Side-chain swaps in a nanobody against a Micrococcaceae helix-turn-helix domain-containing protein

Target sequence: MNAQPDLTPRTVSVPEAGRILGISQTKSYELAQRGEFPVRVLQIGRMKRVSISQLEAYLNGEEALHEGSAQATA

Starting nanobody: QVQLQESGGGLVQAGGSLRLSCAASGNIFSINFMGWYRQAPGKEREFVAGIFSSGNTNYADSVKGRFTISRDNAKNTVYLQMNSLKPEDTAVYYCAVLALLSESSPELIFYWGQGTQVTVSS

This is the structural model for those sequences.
Amino acid sequence: MNAQPDLTPRTVSVPEAGRILGISQTKSYELAQRGEFPVRVLQIGRMKRVSISQLEAYLNGEEALHEGSAQATA
Amino acid sequence: QVQLQESGGGLVQAGGSLRLSCAASGNIFSINFMGWYRQAPGKEREFVAGIFSSGNTNYADSVKGRFTISRDNAKNTVYLQMNSLKPEDTAVYYCAVLALLSESSPELIFYWGQGTQVTVSS
Repeated sequence: MNAQPDLTPRTVSVPEAGRILGISQTKSYELAQRGEFPVRVLQIGRMKRVSISQLEAYLNGEEALHEGSAQATA
Repeated sequence: QVQLQESGGGLVQAGGSLRLSCAASGNIFSINFMGWYRQAPGKEREFVAGIFSSGNTNYADSVKGRFTISRDNAKNTVYLQMNSLKPEDTAVYYCAVLALLSESSPELIFYWGQGTQVTVSS
């Protein structure tokens, strides 16, 4: 649910999200390509974006180990 | 544009402390995230610590318990208090900010400082 007054979600690129998570640019692209990035990657046109609010929520207490289980889809 | 000015680096003996500061200036509407990264010779730049505008913090495992990040939102300044320094902490430390330049802009932009040298002698 988008709260007013922000009609456009605040987002960053995949490598920018990776920098905040402490992941290298190369690894960030690899994880995003395989659908294994720790935070949801949105496809907006041709761009891959990550919500800054979801990124912060992930760092605040989300289990990083559960994100690692996505590797089973490889 | 956003300009970042780091200070506080230097030479210190193992076990010592340093405090880094980084002030952001320019036409800035808000700063969503401020962080410290470091790069030792021959290594890739690595995350050290970050702080969101909410006050939420995140630390690399190698520095937890020794380093403390804080920010002064009124001054657009981030600090890194580094205690119990080890030779392995020797690196160029870079300040970075994720900033919104105007309220109407949909995108946050990542800006980097020039870096400040921290050398920890044994």

The site on this helix-turn-helix protein spans helices and adjoining loops. Binder Phe52, in CDR2, rests against target Ile20, Ile52, Glu56 and Leu59, while binder Ser54 and Asn56 hydrogen-bond to Glu56. CDR3 covers target Arg10, Val12, Glu16, Arg19, Ile20 and Ile52, and the framework meets target Arg19 and Gly22. Numbering is sequential along each chain and follows no antibody scheme. All structures and outcomes here come from computer prediction, and none is measured. Each design is built on and compared with the best so far, called the reference.

The first design combines L98I, L100W, L108V and F110Y, and predicted affinity decreases sharply. In the reference, these CDR3 leucines together cover target Arg10, Val12 and Ile52, and binder Phe110 lies against target Glu16, Arg19 and Ile20. Altered branching and bulkier rings may fit poorly, but the variant has no reliable pose and no single swap can be blamed.

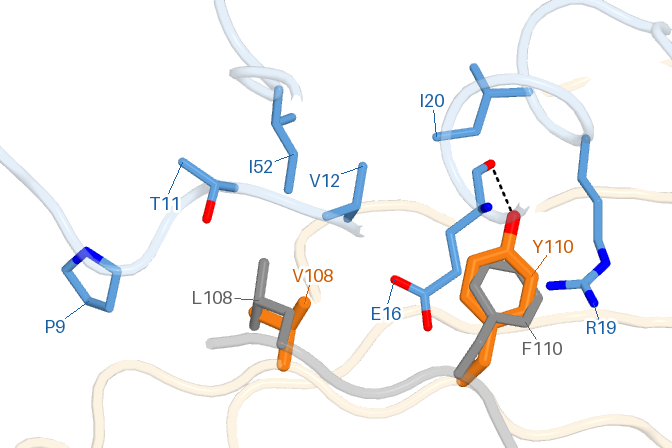
L108V and F110Y near target Val12, Glu16, Arg19 and Ile20, with old side chains gray, new ones orange and target residues blue. The close-ups each come from a single predicted structure, whose polar contacts are dashed; the text goes by what most predictions agree on, which may be fewer bonds.

With F52L, N56I, L98I and F110P, predicted affinity decreases steeply. The swaps remove aromatic rings that cover target Ile20, along with an amide that bonds to target Glu56. Lost packing is a plausible cause, although the new complex is too uncertain to show it.

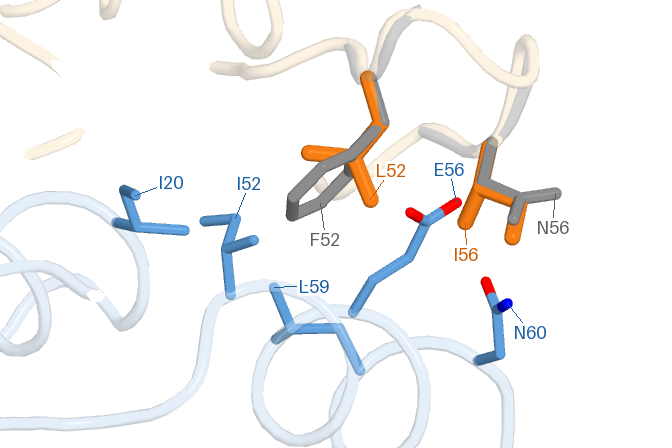
F52L and N56I, laid onto the earlier pose, near target Ile20, Ile52, Glu56, Leu59 and Asn60.

Combining N56I, L108A and F110P leaves predicted affinity about the same. Binder Ile56 touches target Glu56 and Asn60 without the former hydrogen bond. Binder Ala108 trades leucine's packing for a backbone bond with target Thr11, and binder Pro110 keeps only target Glu16. Contacts shift elsewhere too, with binder Phe52 reaching target Leu55, which may compensate. The starting nanobody remains the reference.

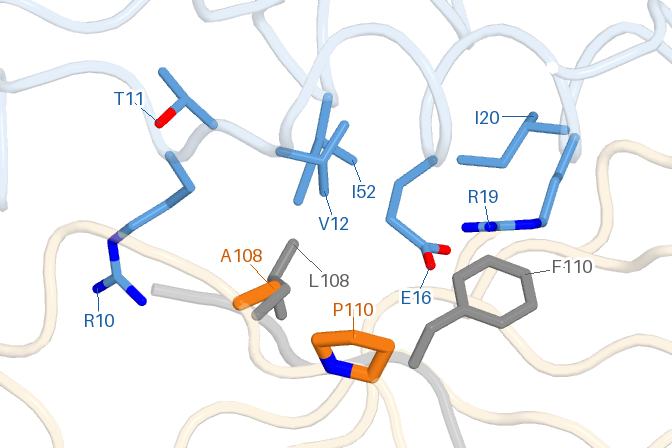
L108A and F110P near target Arg10, Thr11, Val12, Glu16 and Arg19.

The single swap F29P increases predicted affinity. Neither residue at this CDR1 position holds a lasting contact with the target. Elsewhere, binder Glu107 gains a salt bridge to target Arg49, while binder Phe52 leaves target Ile20 and binder Ser105 loses its backbone bond to target Arg10. Proline may favor a useful loop shape, but the contacts offer no clear explanation. This design becomes the reference.

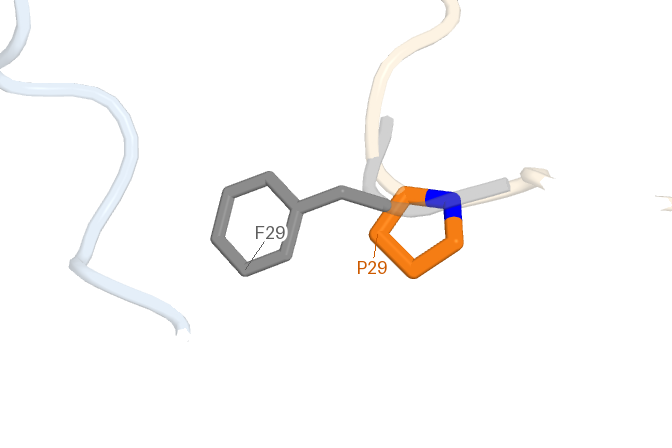
F29P, with the old binder laid onto the new pose and no target residue near enough to draw.

Adding N32D increases predicted affinity. Binder Asn32, in CDR1, only grazes target Arg10, whereas aspartate lies against it and forms a salt bridge. The two side chains are nearly the same size, so the negative charge is the likely source of the gain. The swap is kept.

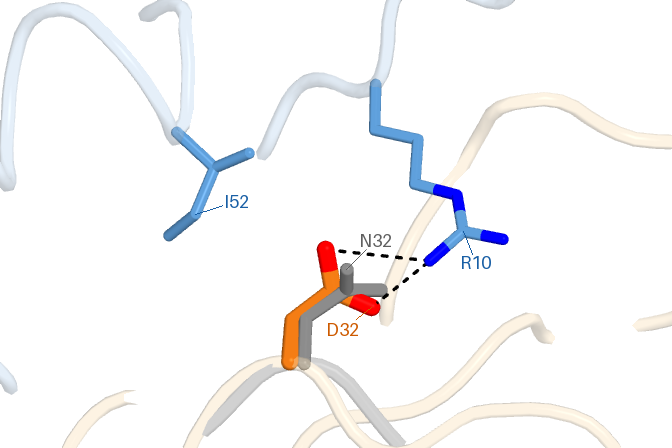
N32D beside target Arg10 and Ile52.

After L100R, P106S and I109E, predicted affinity is essentially unchanged. Where leucine only brushed target Arg10, binder Arg100 brings a like charge close but also forms a salt bridge to target Asp6, and these effects may cancel. Binder Ser106 keeps proline's backbone bond with target Thr11, and position 109 still scarcely reaches target Glu16. The reference stands.

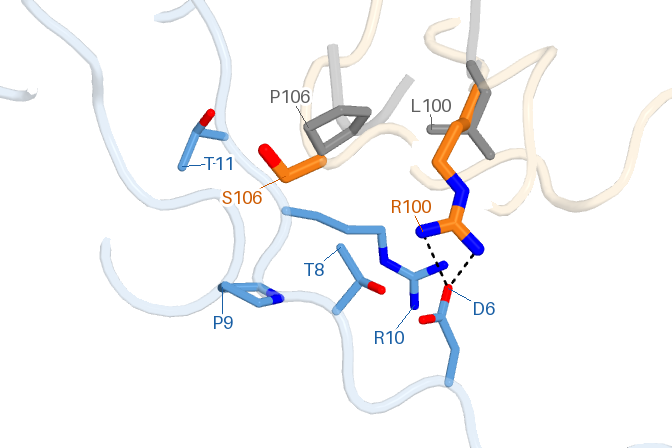
P106S and L100R near target Asp6, Thr8, Arg10 and Thr11.

The set S54G, N58T, P106M and F110L brings a large decrease in predicted affinity. In the reference, binder Ser54 bonds to target Glu56, and binder Asn58 to the backbone of target Ile20. Glycine has no hydroxyl, threonine has a shorter reach, and leucine offers less surface than Phe110. Any of these, or the loss of Pro106's rigidity, could matter, and no dependable pose separates them.

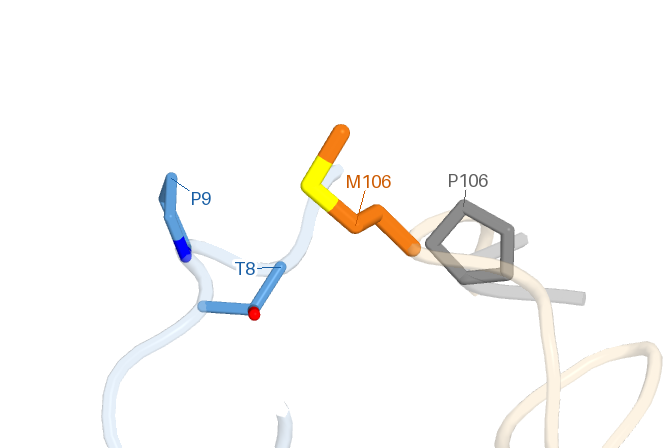
P106M beside target Thr8 and Pro9.

When D32R, F52Y and N58F are made together, predicted affinity decreases greatly. Arginine replaces the binder's salt bridge partner for target Arg10 with a like charge. Tyrosine adds a hydroxyl near target Ile52 and Leu59, and phenylalanine cannot keep the side-chain bond to target Ile20's backbone. These remain possible causes only, since the variant cannot be placed with confidence.

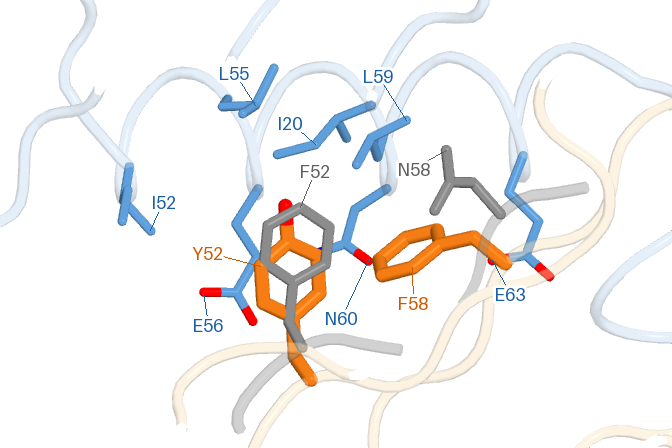
F52Y and N58F near target Ile20, Ile52, Glu56 and Leu59.

On its own, S54K decreases predicted affinity. Binder Ser54 hydrogen-bonds to target Glu56, while lysine merely lies against it and forms no salt bridge. An opposite charge is apparently worth less here than a short, well-placed hydroxyl, and the reference keeps serine.

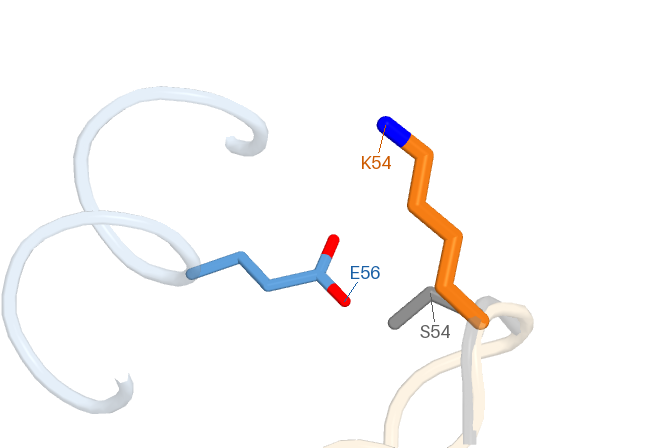
S54K beside target Glu56.

With D32N, F33Y, P106S and I109T, predicted affinity increases. Binder Thr109 hydrogen-bonds to target Glu16, which isoleucine hardly reached, while binder Asn32 holds target Arg10 by a hydrogen bond in place of the salt bridge. Binder Tyr33 covers target Ile20 as phenylalanine did, and binder Ser106 retains the backbone bond with target Thr11. The new threonine bond may help offset the lost charge, though no swap is isolated. All four enter the reference.

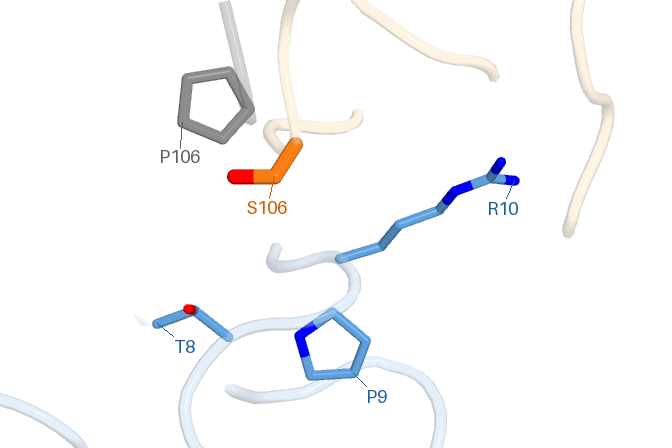
P106S beside target Thr8, Pro9 and Arg10.

The next design carries N32D, L100E and S102T, and predicted affinity increases. Binder Asp32 regains its salt bridge to target Arg10, and binder Glu100 forms another where leucine only packed. Position 102 makes no lasting contact before or after. Acids approaching the arginine from CDR1 and CDR3 probably explain the gain, but N32D helped alone earlier, so the share of L100E is uncertain. The three swaps are carried forward.

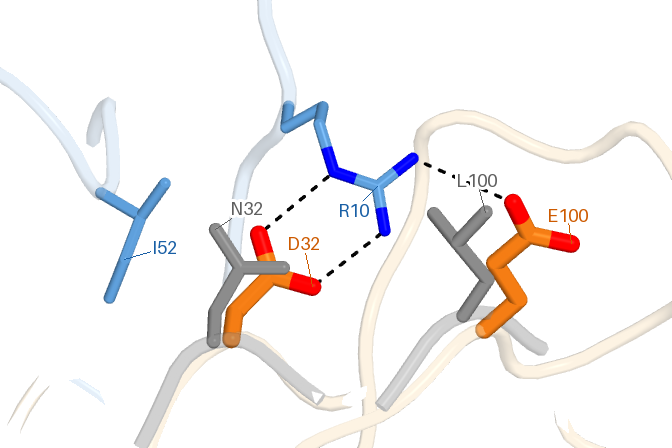
N32D and L100E near target Arg10 and Ile52.

Introducing F52R, N56K and S105D decreases predicted affinity sharply. Arginine puts a charge where binder Phe52 covered the nonpolar target residues Ile52 and Leu59, and lysine replaces an amide bonded to target Glu56. Binder Ser105 had only skimmed target Arg10. No trustworthy pose emerges, but the nearby glutamate seems insufficient to make these basic residues useful.

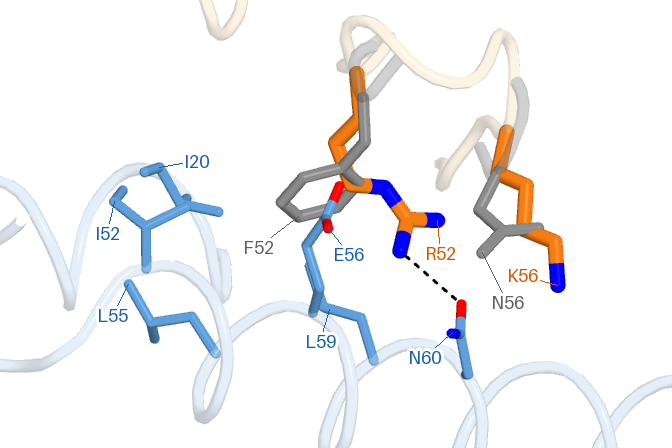
F52R and N56K near target Ile52, Glu56, Leu59 and Asn60.

For N58S, E100R and E107R, predicted affinity decreases. Binder Arg100 replaces the salt bridge to target Arg10 with a like-charge contact, and binder Arg107 puts a positive charge against target Arg49, where glutamate sat. Binder Ser58 loses the bond to target Ile20's backbone and most contact with target Leu59. Repulsion and the lost bond may both contribute.

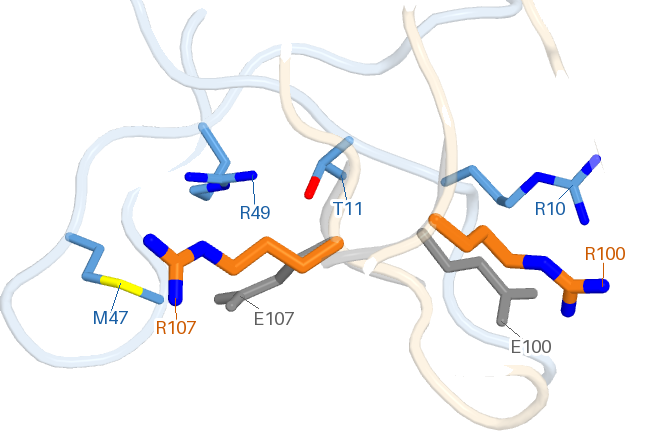
E107R and E100R near target Arg10, Thr11, Met47 and Arg49.

F110H alone decreases predicted affinity. Binder His110 still meets target Glu16 and Arg19 and adds a backbone hydrogen bond to Glu16, but it loses phenylalanine's contact with target Ile20. Proline also lost that contact in an earlier combination at no net cost, so histidine's polarity may be part of the problem. The reference retains Phe110.

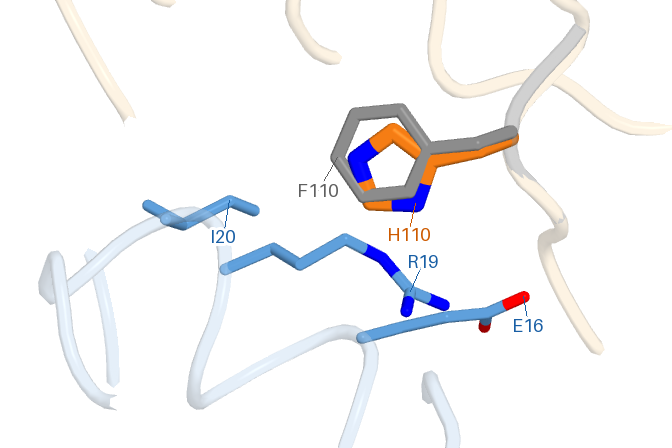
F110H beside target Glu16, Arg19 and Ile20.

Together, Y33F, F52L, S106P and T109I produce a steep decrease in predicted affinity, and the pose becomes uncertain. Three swaps restore residues found in earlier, well-defined complexes, at the cost of binder Thr109's bond to target Glu16. Suspicion therefore falls on F52L, which removes the ring lying against target Ile52 and Leu59, although it is never tested alone.

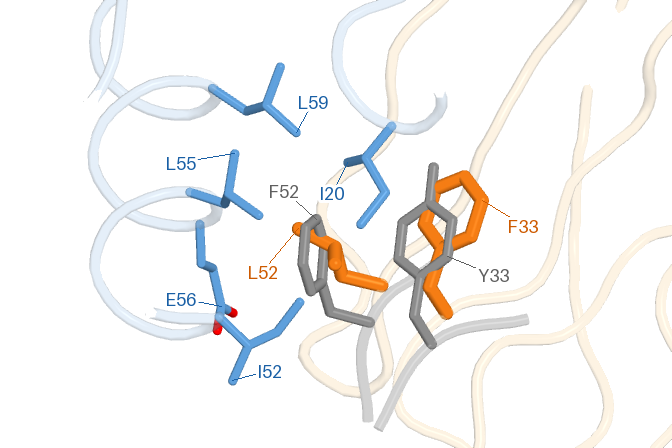
F52L and Y33F near target Ile20, Ile52, Glu56 and Leu59.

With L108I, predicted affinity holds about level. Binder Leu108 touches target Arg10, Thr11, Val12 and Ile52, whereas isoleucine keeps only Arg10, and the backbone bonds from binder positions 106 and 108 to Thr11 disappear. New packing of binder Asp32 against target Arg10 and Ile52 may compensate, but the contacts do not fully explain the tolerance. The swap is not kept.

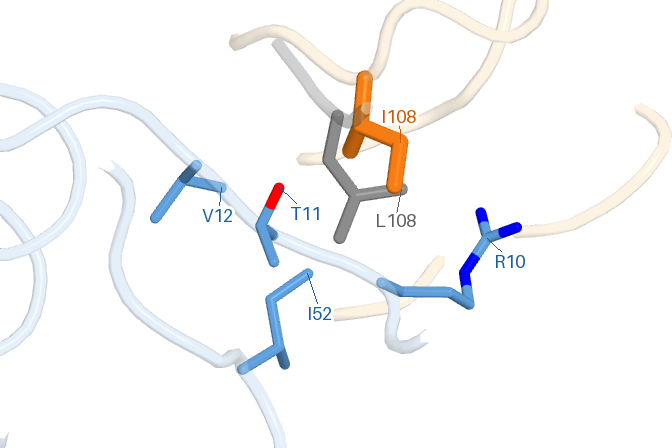
L108I near target Arg10, Thr11, Val12 and Ile52.

The best design overall carries F29P, N32D, F33Y, L100E, S102T, P106S and I109T. Its predicted affinity is far higher than that of the starting nanobody, and its interface is modelled with confidence.

Final nanobody: QVQLQESGGGLVQAGGSLRLSCAASGNIPSIDYMGWYRQAPGKEREFVAGIFSSGNTNYADSVKGRFTISRDNAKNTVYLQMNSLKPEDTAVYYCAVLAELTESSSELTFYWGQGTQVTVSS

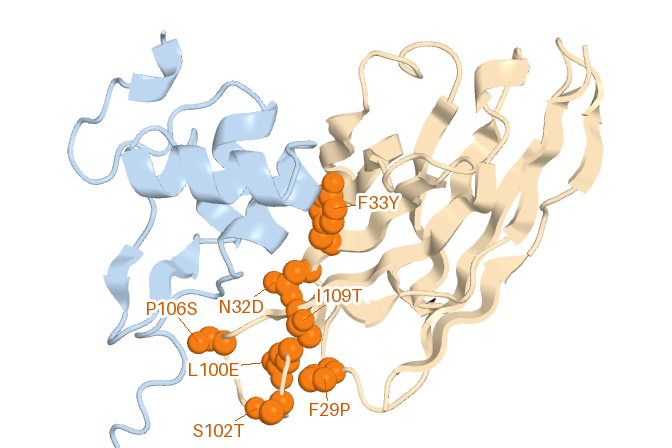
The whole final complex, with the target pale blue, the binder pale orange and side chains that differ from the start as orange spheres.

The predictions favor a binder that meets the target's Arg10 and Arg49 with acids: Asp32 and Glu100 at the former, and Glu107 near the latter. Of these, only Asp32 is supported by a single swap. They also favor binder Pro29 outside the contact surface, and short polar side chains that make hydrogen bonds: binder Ser54 to target Glu56 and, less certainly, binder Asn58 to the backbone of target Ile20 and binder Thr109 to target Glu16.

For packing, the favored residues are binder Phe52 over target Ile52 and Leu59, and binder Phe110 and an aromatic residue at position 33 over target Ile20. Binder positions 56, 106 and 108 tolerate some change, while the framework contacts remain untested. The predictions argue against lysine at binder position 54, histidine at 110, and positive charges facing target Arg10 or Arg49 without a compensating partner. They also discourage replacing binder Phe52, since every combination that does so shows a large decrease in predicted affinity.